Designing a minibinder against an Alteromonadales transcriptional antiterminator

The target is a transcriptional antiterminator from Alteromonadales, possibly a single domain of it: MSNLILKCDLHDYLEIACIYKITVELTLKNGVHIVGTPITTGVNKESGEYLVVQIKHGVEDVSIPLLSLQSMRAISSNSHFDKIEFTHE

The starting binder is: LSAEDRRLIERLYEKYRSPRMREIVARLRSIVARAVEPGAMEEYMRLRAEAARDYDDPEVDELFRRFLKLYRRAYNAAQ

Structure prediction before any mutation:
């Protein structure tokens, strides 16, 4: 049984990672893996909601559309989550 | 609370017209006020799970999302 993830649940765990600066491995639907620390979310009128992730030890930020996310796995130990699967059905 | 937050809350009060929805909003406000305290995030997650069982409604999901952003702002301001 995969994790049941509502749109709110998806945003919740992303926000939790931003709040506590949890380093994660993000897996995108296209197979790309990104390791970094989420710092905030935002909205772009053309691409919709996105997540800003600090990579390369905070030297560079990337913006990742929320709809492109497949999973998020915690790399830093924390009490909130280990792995979140994003279901967009 | 922003004007948009208040409008969403009022819509939900009209949609459900129940003490339960008012209780959920009151608990969310309390959680944000205590964002830096141990246990606050656990209380948020418990309430979110309760609401998910009680409501299948994108506006309830949006309510929780808006309060979690308020939580983040409160937490970050205290850092």
């Amino acid at each position: 049984m995969s994790n049941l993830i509502l749109k709110c649940d998806l945003h919740d765990y992303l926000e939790i990672a931003c709040i506590y600066k949890i380093t994660v491995e993000l897996t995108l639907k296209n197979g790309v893996h990104i390791v970094g620390t989420p710092i905030t979310t935002g909205v772009n009128k053309e691409s919709g909601e996105y997540l800003v992730v600090q990579i390369k030890h905070g030297v560079e930020d990337v913006s990742i559309p929320l709809l492109s996310l497949q999973s998020m796995r915690a790399i830093s130990s924390n009490s909130h989550f280990d792995k979140i699967e994003f279901t967009h059905e | 609370l922003s004007a948009e937050d208040r409008r969403l809350i009022e819509r939900l009060y009209e949609k459900y017209r129940s003490p339960r929805m008012r209780e959920i909003v009151a608990r969310l406000r309390s959680i944000v006020a205590r964002a830096v305290e141990p246990g606050a995030m656990e209380e948020y997650m418990r309430l979110r799970a309760e609401a998910a069982r009680d409501y299948d409604d994108p506006e309830v999901d949006e309510l929780f999302r808006r309060f979690l952003k308020l939580y983040r702002r409160a937490y970050n301001a205290a850092q």

Nothing here has been assayed; all structures and effects on binding are a model's predictions.

Do R48Q and R65Q together make the binder stickier to the target? No, it is predicted to be far less sticky. In the starting binder, R48 on helix 3 forms a salt bridge with target D12, and R65 on helix 4 forms one with target E49 while hydrogen bonding to H11. Glutamine is shorter and uncharged, and the variant has no reliable modelled pose. Lost charge pairing is a plausible cause, though neither change can be blamed alone.

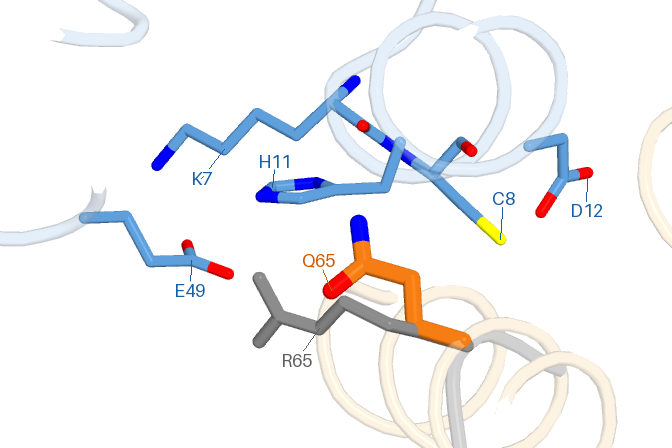
R65Q is overlaid on the earlier pose near target H11, D12 and E49, with the old side chain gray, the new one orange and target residues blue. Each close-up shows one of several predicted models, with close polar atoms joined by dashes; the text follows the consensus of the predictions, so the two can differ.

Do Y44R and Y71F make it a weaker binder? No, a stronger one is predicted, and both changes enter the running best. On binder helix 3, Y44 only grazes target D12, whereas R44 forms a salt bridge with it. On helix 4, F71 gives up tyrosine's hydrogen bond to target Y20 but still rests against I19. The new charge pair may explain the gain, though this variant cannot separate the changes.

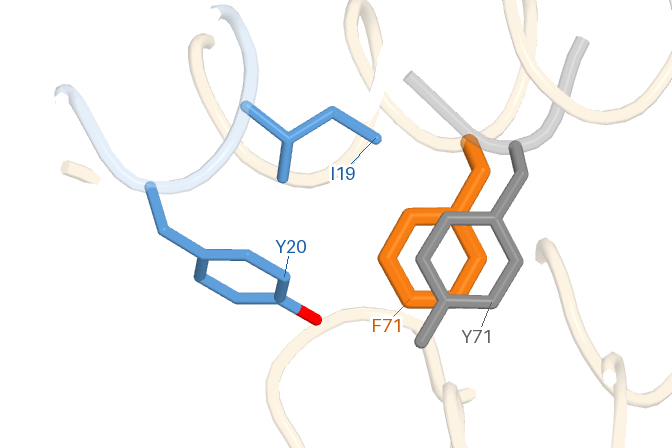
Y71F is shown with target I19 and Y20.

Is the variant with M41L and R44N worth synthesizing for tighter binding? No, it is expected to bind far worse. The binder's M41, on helix 3, lies against target I16, Y20 and H80, and the shorter leucine misses H80. Neutral N44 loses the salt bridge to target D12 and finds no lasting replacement. Either loss could matter.

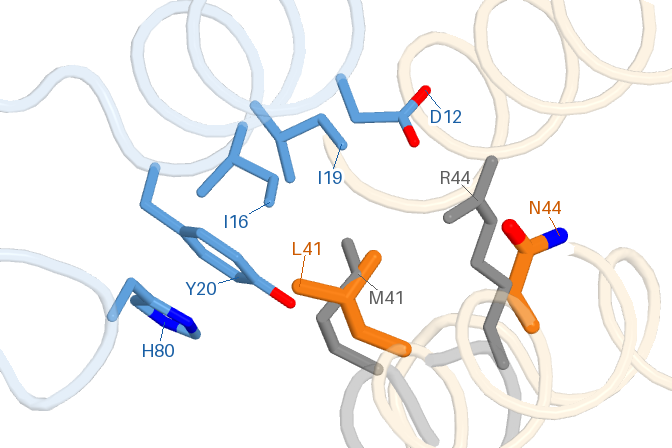
M41L and R44N are shown with target D12, I16, Y20 and H80.

Do R65K and K69E, both on helix 4, make the binder stickier? No, it is predicted to be about equally sticky, so the running best stands. K65 keeps arginine's packing against target H11 and makes a salt bridge with E49, while E69 loses lysine's hydrogen bond to target T41. Either these effects offset each other or both are small.

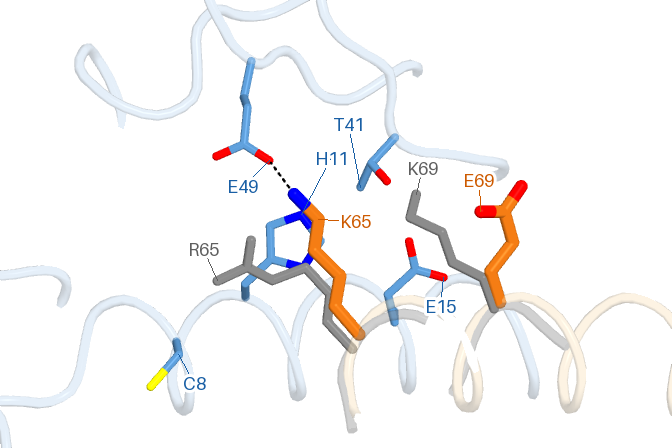
R65K and K69E are shown with target H11, T41 and E49.

Do R65M and K69R weaken the binder? No, predicted binding is essentially unchanged, and neither change is kept. M65 lies against target H11 and E15, while R69 trades the hydrogen bond to target T41 for salt bridges with E15 and E49. Position 65 can apparently do without a charge, at least with an arginine nearby to meet those acids.

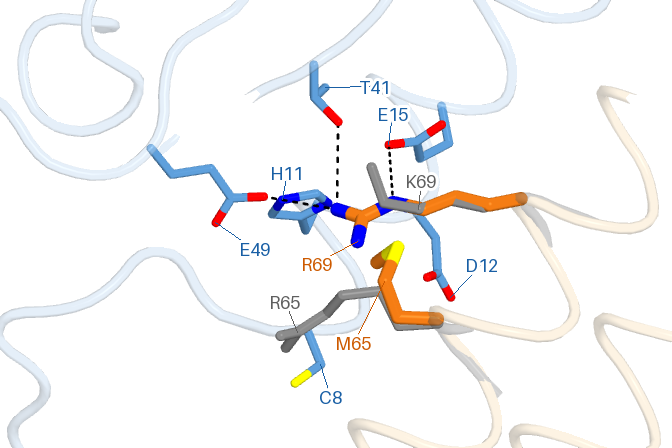
K69R and R65M are shown with target H11, E15, T41 and E49.

Is the M41F variant worth making for tighter binding? No, it is predicted to bind much worse. Phenylalanine still touches target I16 and H80 but loses Y20. Both side chains are hydrophobic, so shape is the likely difference: flexible methionine can follow a surface that a rigid ring cannot.

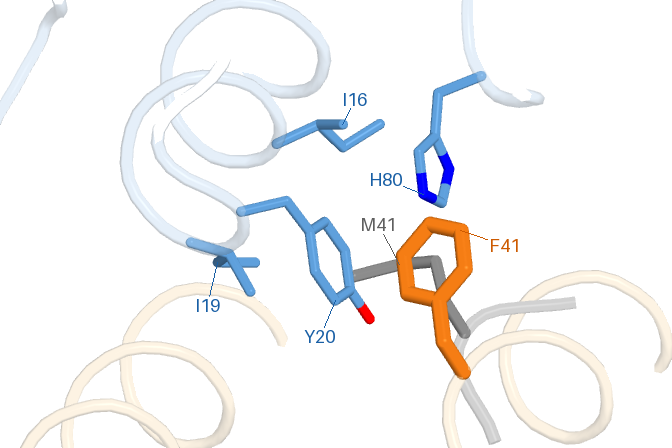
M41F is shown with target I16, Y20 and H80.

Do D61N and L68I, on helix 4, make the binder stickier? Yes, the model finds it stickier, and both changes join the running best. N61 loses aspartate's steady contact with target C8, and I68 keeps target D12 and E15 but loses I19. Elsewhere, binder R48 gains a salt bridge with target D9, and binder K69 settles against E15. Removing a negative charge near an acidic surface may help, but the contacts do not clearly explain the gain or assign it to either change.

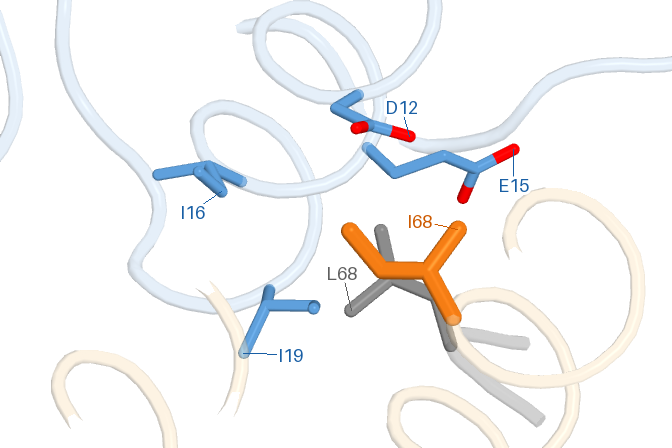
L68I is shown with target D12, E15, I16 and I19.

Do M45Y and R48Q, on helix 3, make a weaker binder? Yes, far weaker by prediction, with no dependable pose. Binder M45 only brushes target Y13 and I16, and a bulky tyrosine may not fit there. Q48 cannot keep arginine's salt bridge to target D9. Both variants containing R48Q fare badly, which casts suspicion on it, but each carries another change.

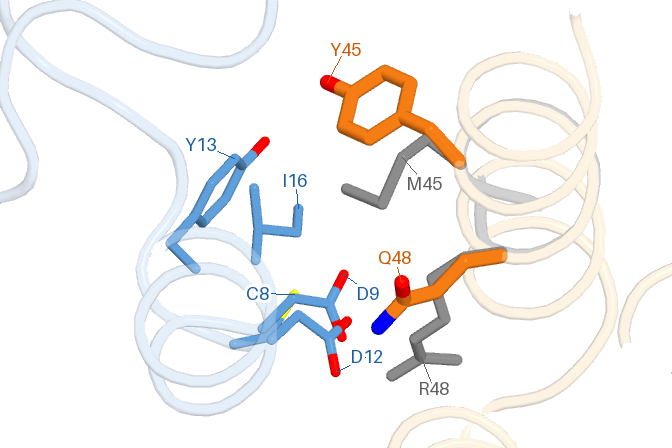
M45Y and R48Q are overlaid on the earlier pose near target D9, Y13 and I16.

Is the R44Y variant worth synthesizing for a tighter hold? No, it is expected to bind worse. The restored tyrosine lies against target D12 but cannot form a salt bridge. Binder R48 switches from target D9 to D12 and touches C8, evidently without making up the loss. This lone reversal suggests that R44 contributed to the earlier gain from Y44R and Y71F.

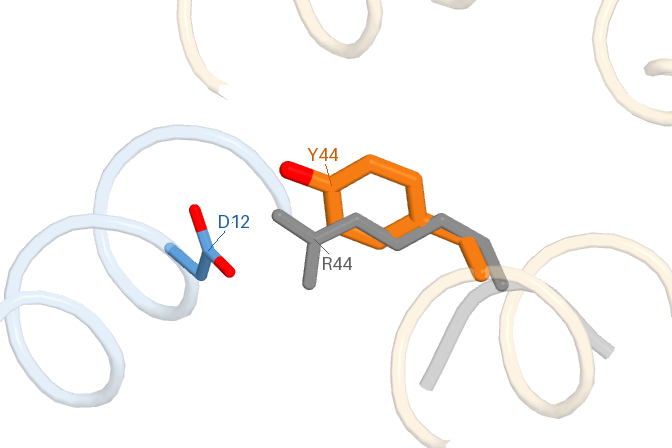
R44Y is shown with target D12.

Does M41Q make the binder stickier? No, it is predicted to be much less sticky, and it docks differently. Glutamine leaves target I16, Y20 and H80, instead hydrogen bonding to the target's T41 and touching G42. It resembles methionine in length but has a polar tip, which suggests that the original site needs hydrophobic character as well as reach.

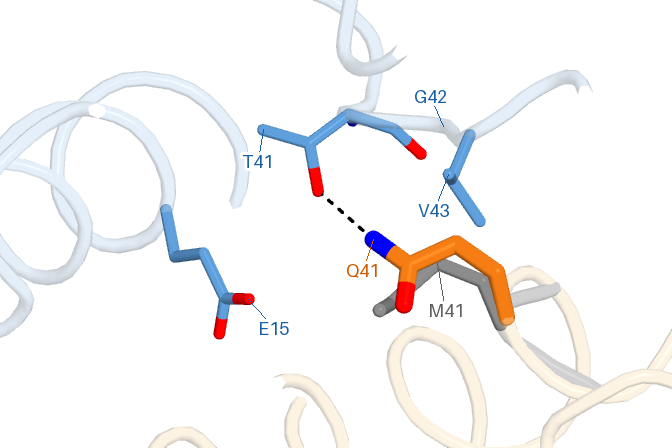
M41Q is shown near target T41 and G42, with the old binder overlaid on the new pose.

Do I68P and F71H weaken the binder? Yes, greatly, according to the model, which cannot place the variant with confidence. In the running best, I68 rests on target D12 and E15, and F71 on I19. Proline tends to disrupt a helix, and histidine is a more polar partner for isoleucine, so either change could be responsible.

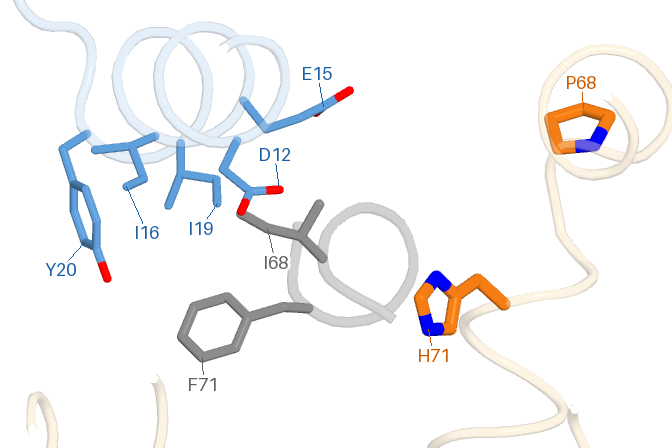
I68P and F71H are overlaid on the earlier pose near target D12, E15 and I19.

Is the Y75E variant worth making for tighter binding? No, its predicted binding is far worse. Y75, on binder helix 4, covers target I19 and Y20, while glutamate reaches only I19. Binder F71 also loses target I19, binder K69 loses E15, and binder R48 shifts from D9 to D12. A charged group probably makes a poor substitute for a ring on this hydrophobic patch.

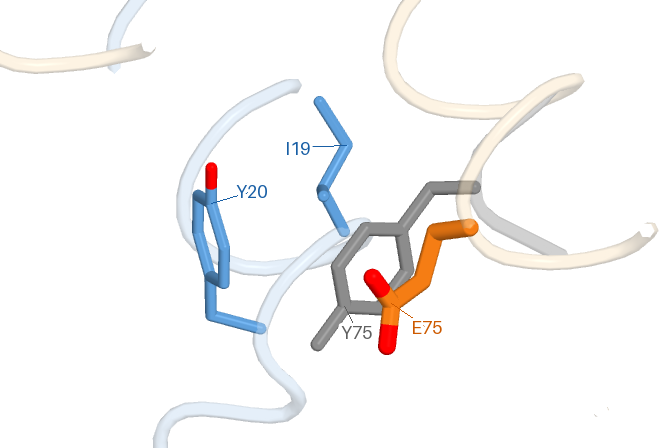
Y75E is shown with target I19 and Y20.

Do R48Y and R72D make the binder stickier? No, it is computed to be far less sticky, with no trustworthy pose. R72, on binder helix 4, forms a salt bridge with target E15, hydrogen bonds to T40, and lies along C18 and I19. Aspartate is much shorter and would probably repel E15. Y48 also forfeits the charge pairing with target D9, so the blame may be shared.

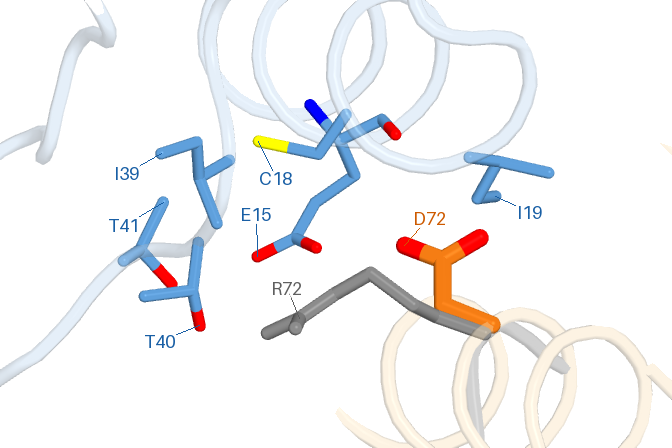
R72D is overlaid on the earlier pose near target E15, C18, I19 and T40.

Do R65Y and R72N make a weaker binder? Yes, a far weaker one is predicted, and again no pose is convincing. Tyrosine cannot keep R65's salt bridge with target E49, and asparagine lacks the charge and reach that R72 brings to target E15 and T40. Since position 65 has tolerated other changes, R72N is the likelier culprit, although the tyrosine's bulk could also hurt.

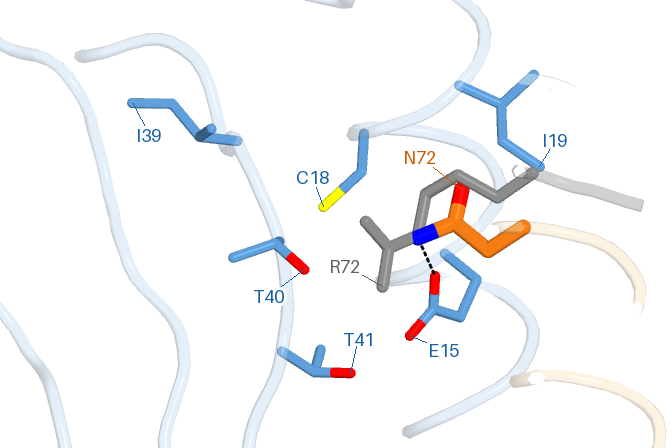
R72N is shown with target E15, C18, I19 and T40.

Is the K69I variant worth synthesizing for tighter binding? Yes, it is predicted to bind better, and it becomes the running best. Binder K69 lies against target E15 and, in this design, forms a salt bridge with E49. Isoleucine keeps only the packing on E15. A compact, less flexible side chain may sit well against that glutamate's carbon chain, but the contacts alone do not explain the improvement.

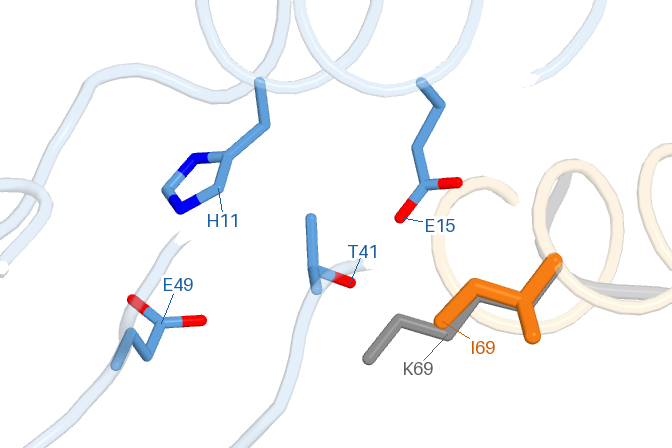
K69I is shown with target E15 and E49.

Do N61Q and Y75S make the binder stickier? No, the prediction is far less sticky. In this comparison, both N61 and Q61 touch target C8, and binder R48 gains contacts with target D9 and D12. Small S75, however, loses target Y20 and scarcely reaches I19. Together with Y75E, this points to the missing ring as the probable cause.

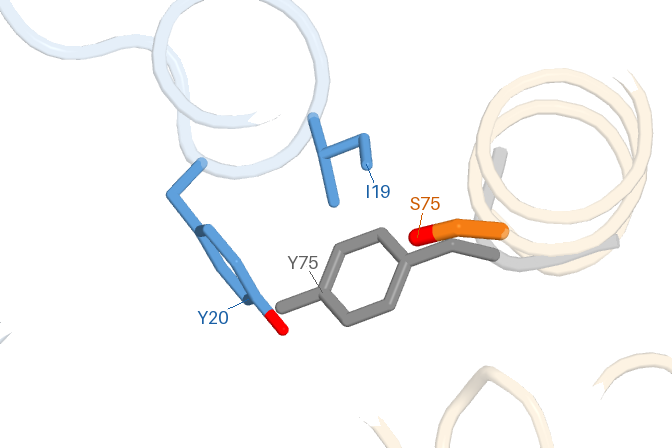
Y75S is shown with target I19 and Y20.

Do M41Y and R65L weaken the binder? Yes, sharply in the model, which finds no reliable pose. Tyrosine puts a rigid ring where binder M41 meets target I16, Y20 and H80. Leucine cannot reproduce R65's hydrogen bond to target H11 or its salt bridge to E49. The result with M41F makes M41Y a strong suspect, though R65L may contribute.

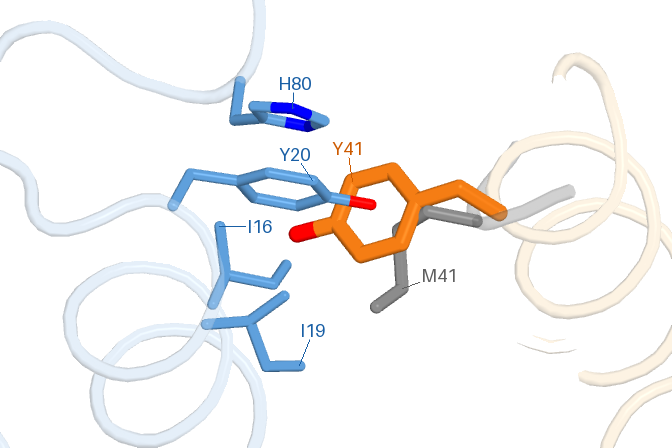
M41Y is overlaid on the earlier pose near target I16, Y20 and H80.

The best design overall carries Y44R, D61N, L68I, K69I and Y71F. It has a confidently modelled interface and is predicted to bind far better than the starting binder.

Its sequence is: LSAEDRRLIERLYEKYRSPRMREIVARLRSIVARAVEPGAMEERMRLRAEAARDYDDPEVNELFRRFIILFRRAYNAAQ

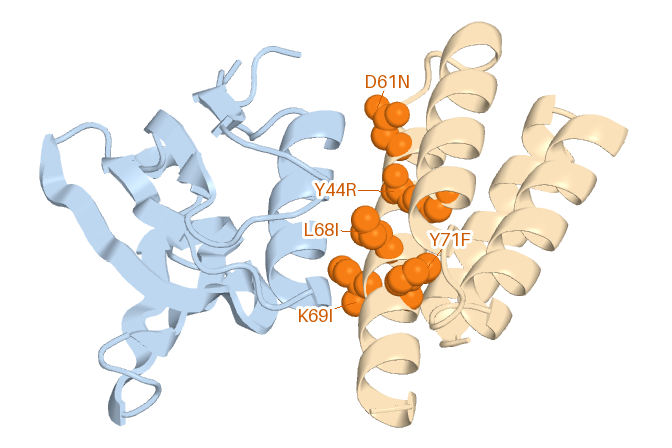
The final complex shows the target in pale blue and the binder in pale orange, with side chains that differ from the start as orange spheres.

The predictions favor a binder that covers the target's hydrophobic patch and meets the neighboring acids with positive charge. For the patch, they favor flexible methionine at binder position 41, against target I16, Y20 and H80, and tyrosine at 75, over I19 and Y20, with F71 also resting on I19. For the acids, they favor arginine at binder position 44, facing target D12. They also support keeping R72, which spans target E15, C18, I19 and T40, and R48, although neither is tested alone.

Binder position 65, near target H11 and E49, appears more forgiving, accepting lysine or methionine in paired changes. Isoleucine is favored over lysine at 69, against target E15, while N61 and I68 are supported only as a pair. The predictions argue against rings or a polar tip at 41, small or acidic residues at 75, removing the charge at 44 and, less certainly, shortening R72 or putting proline in helix 4.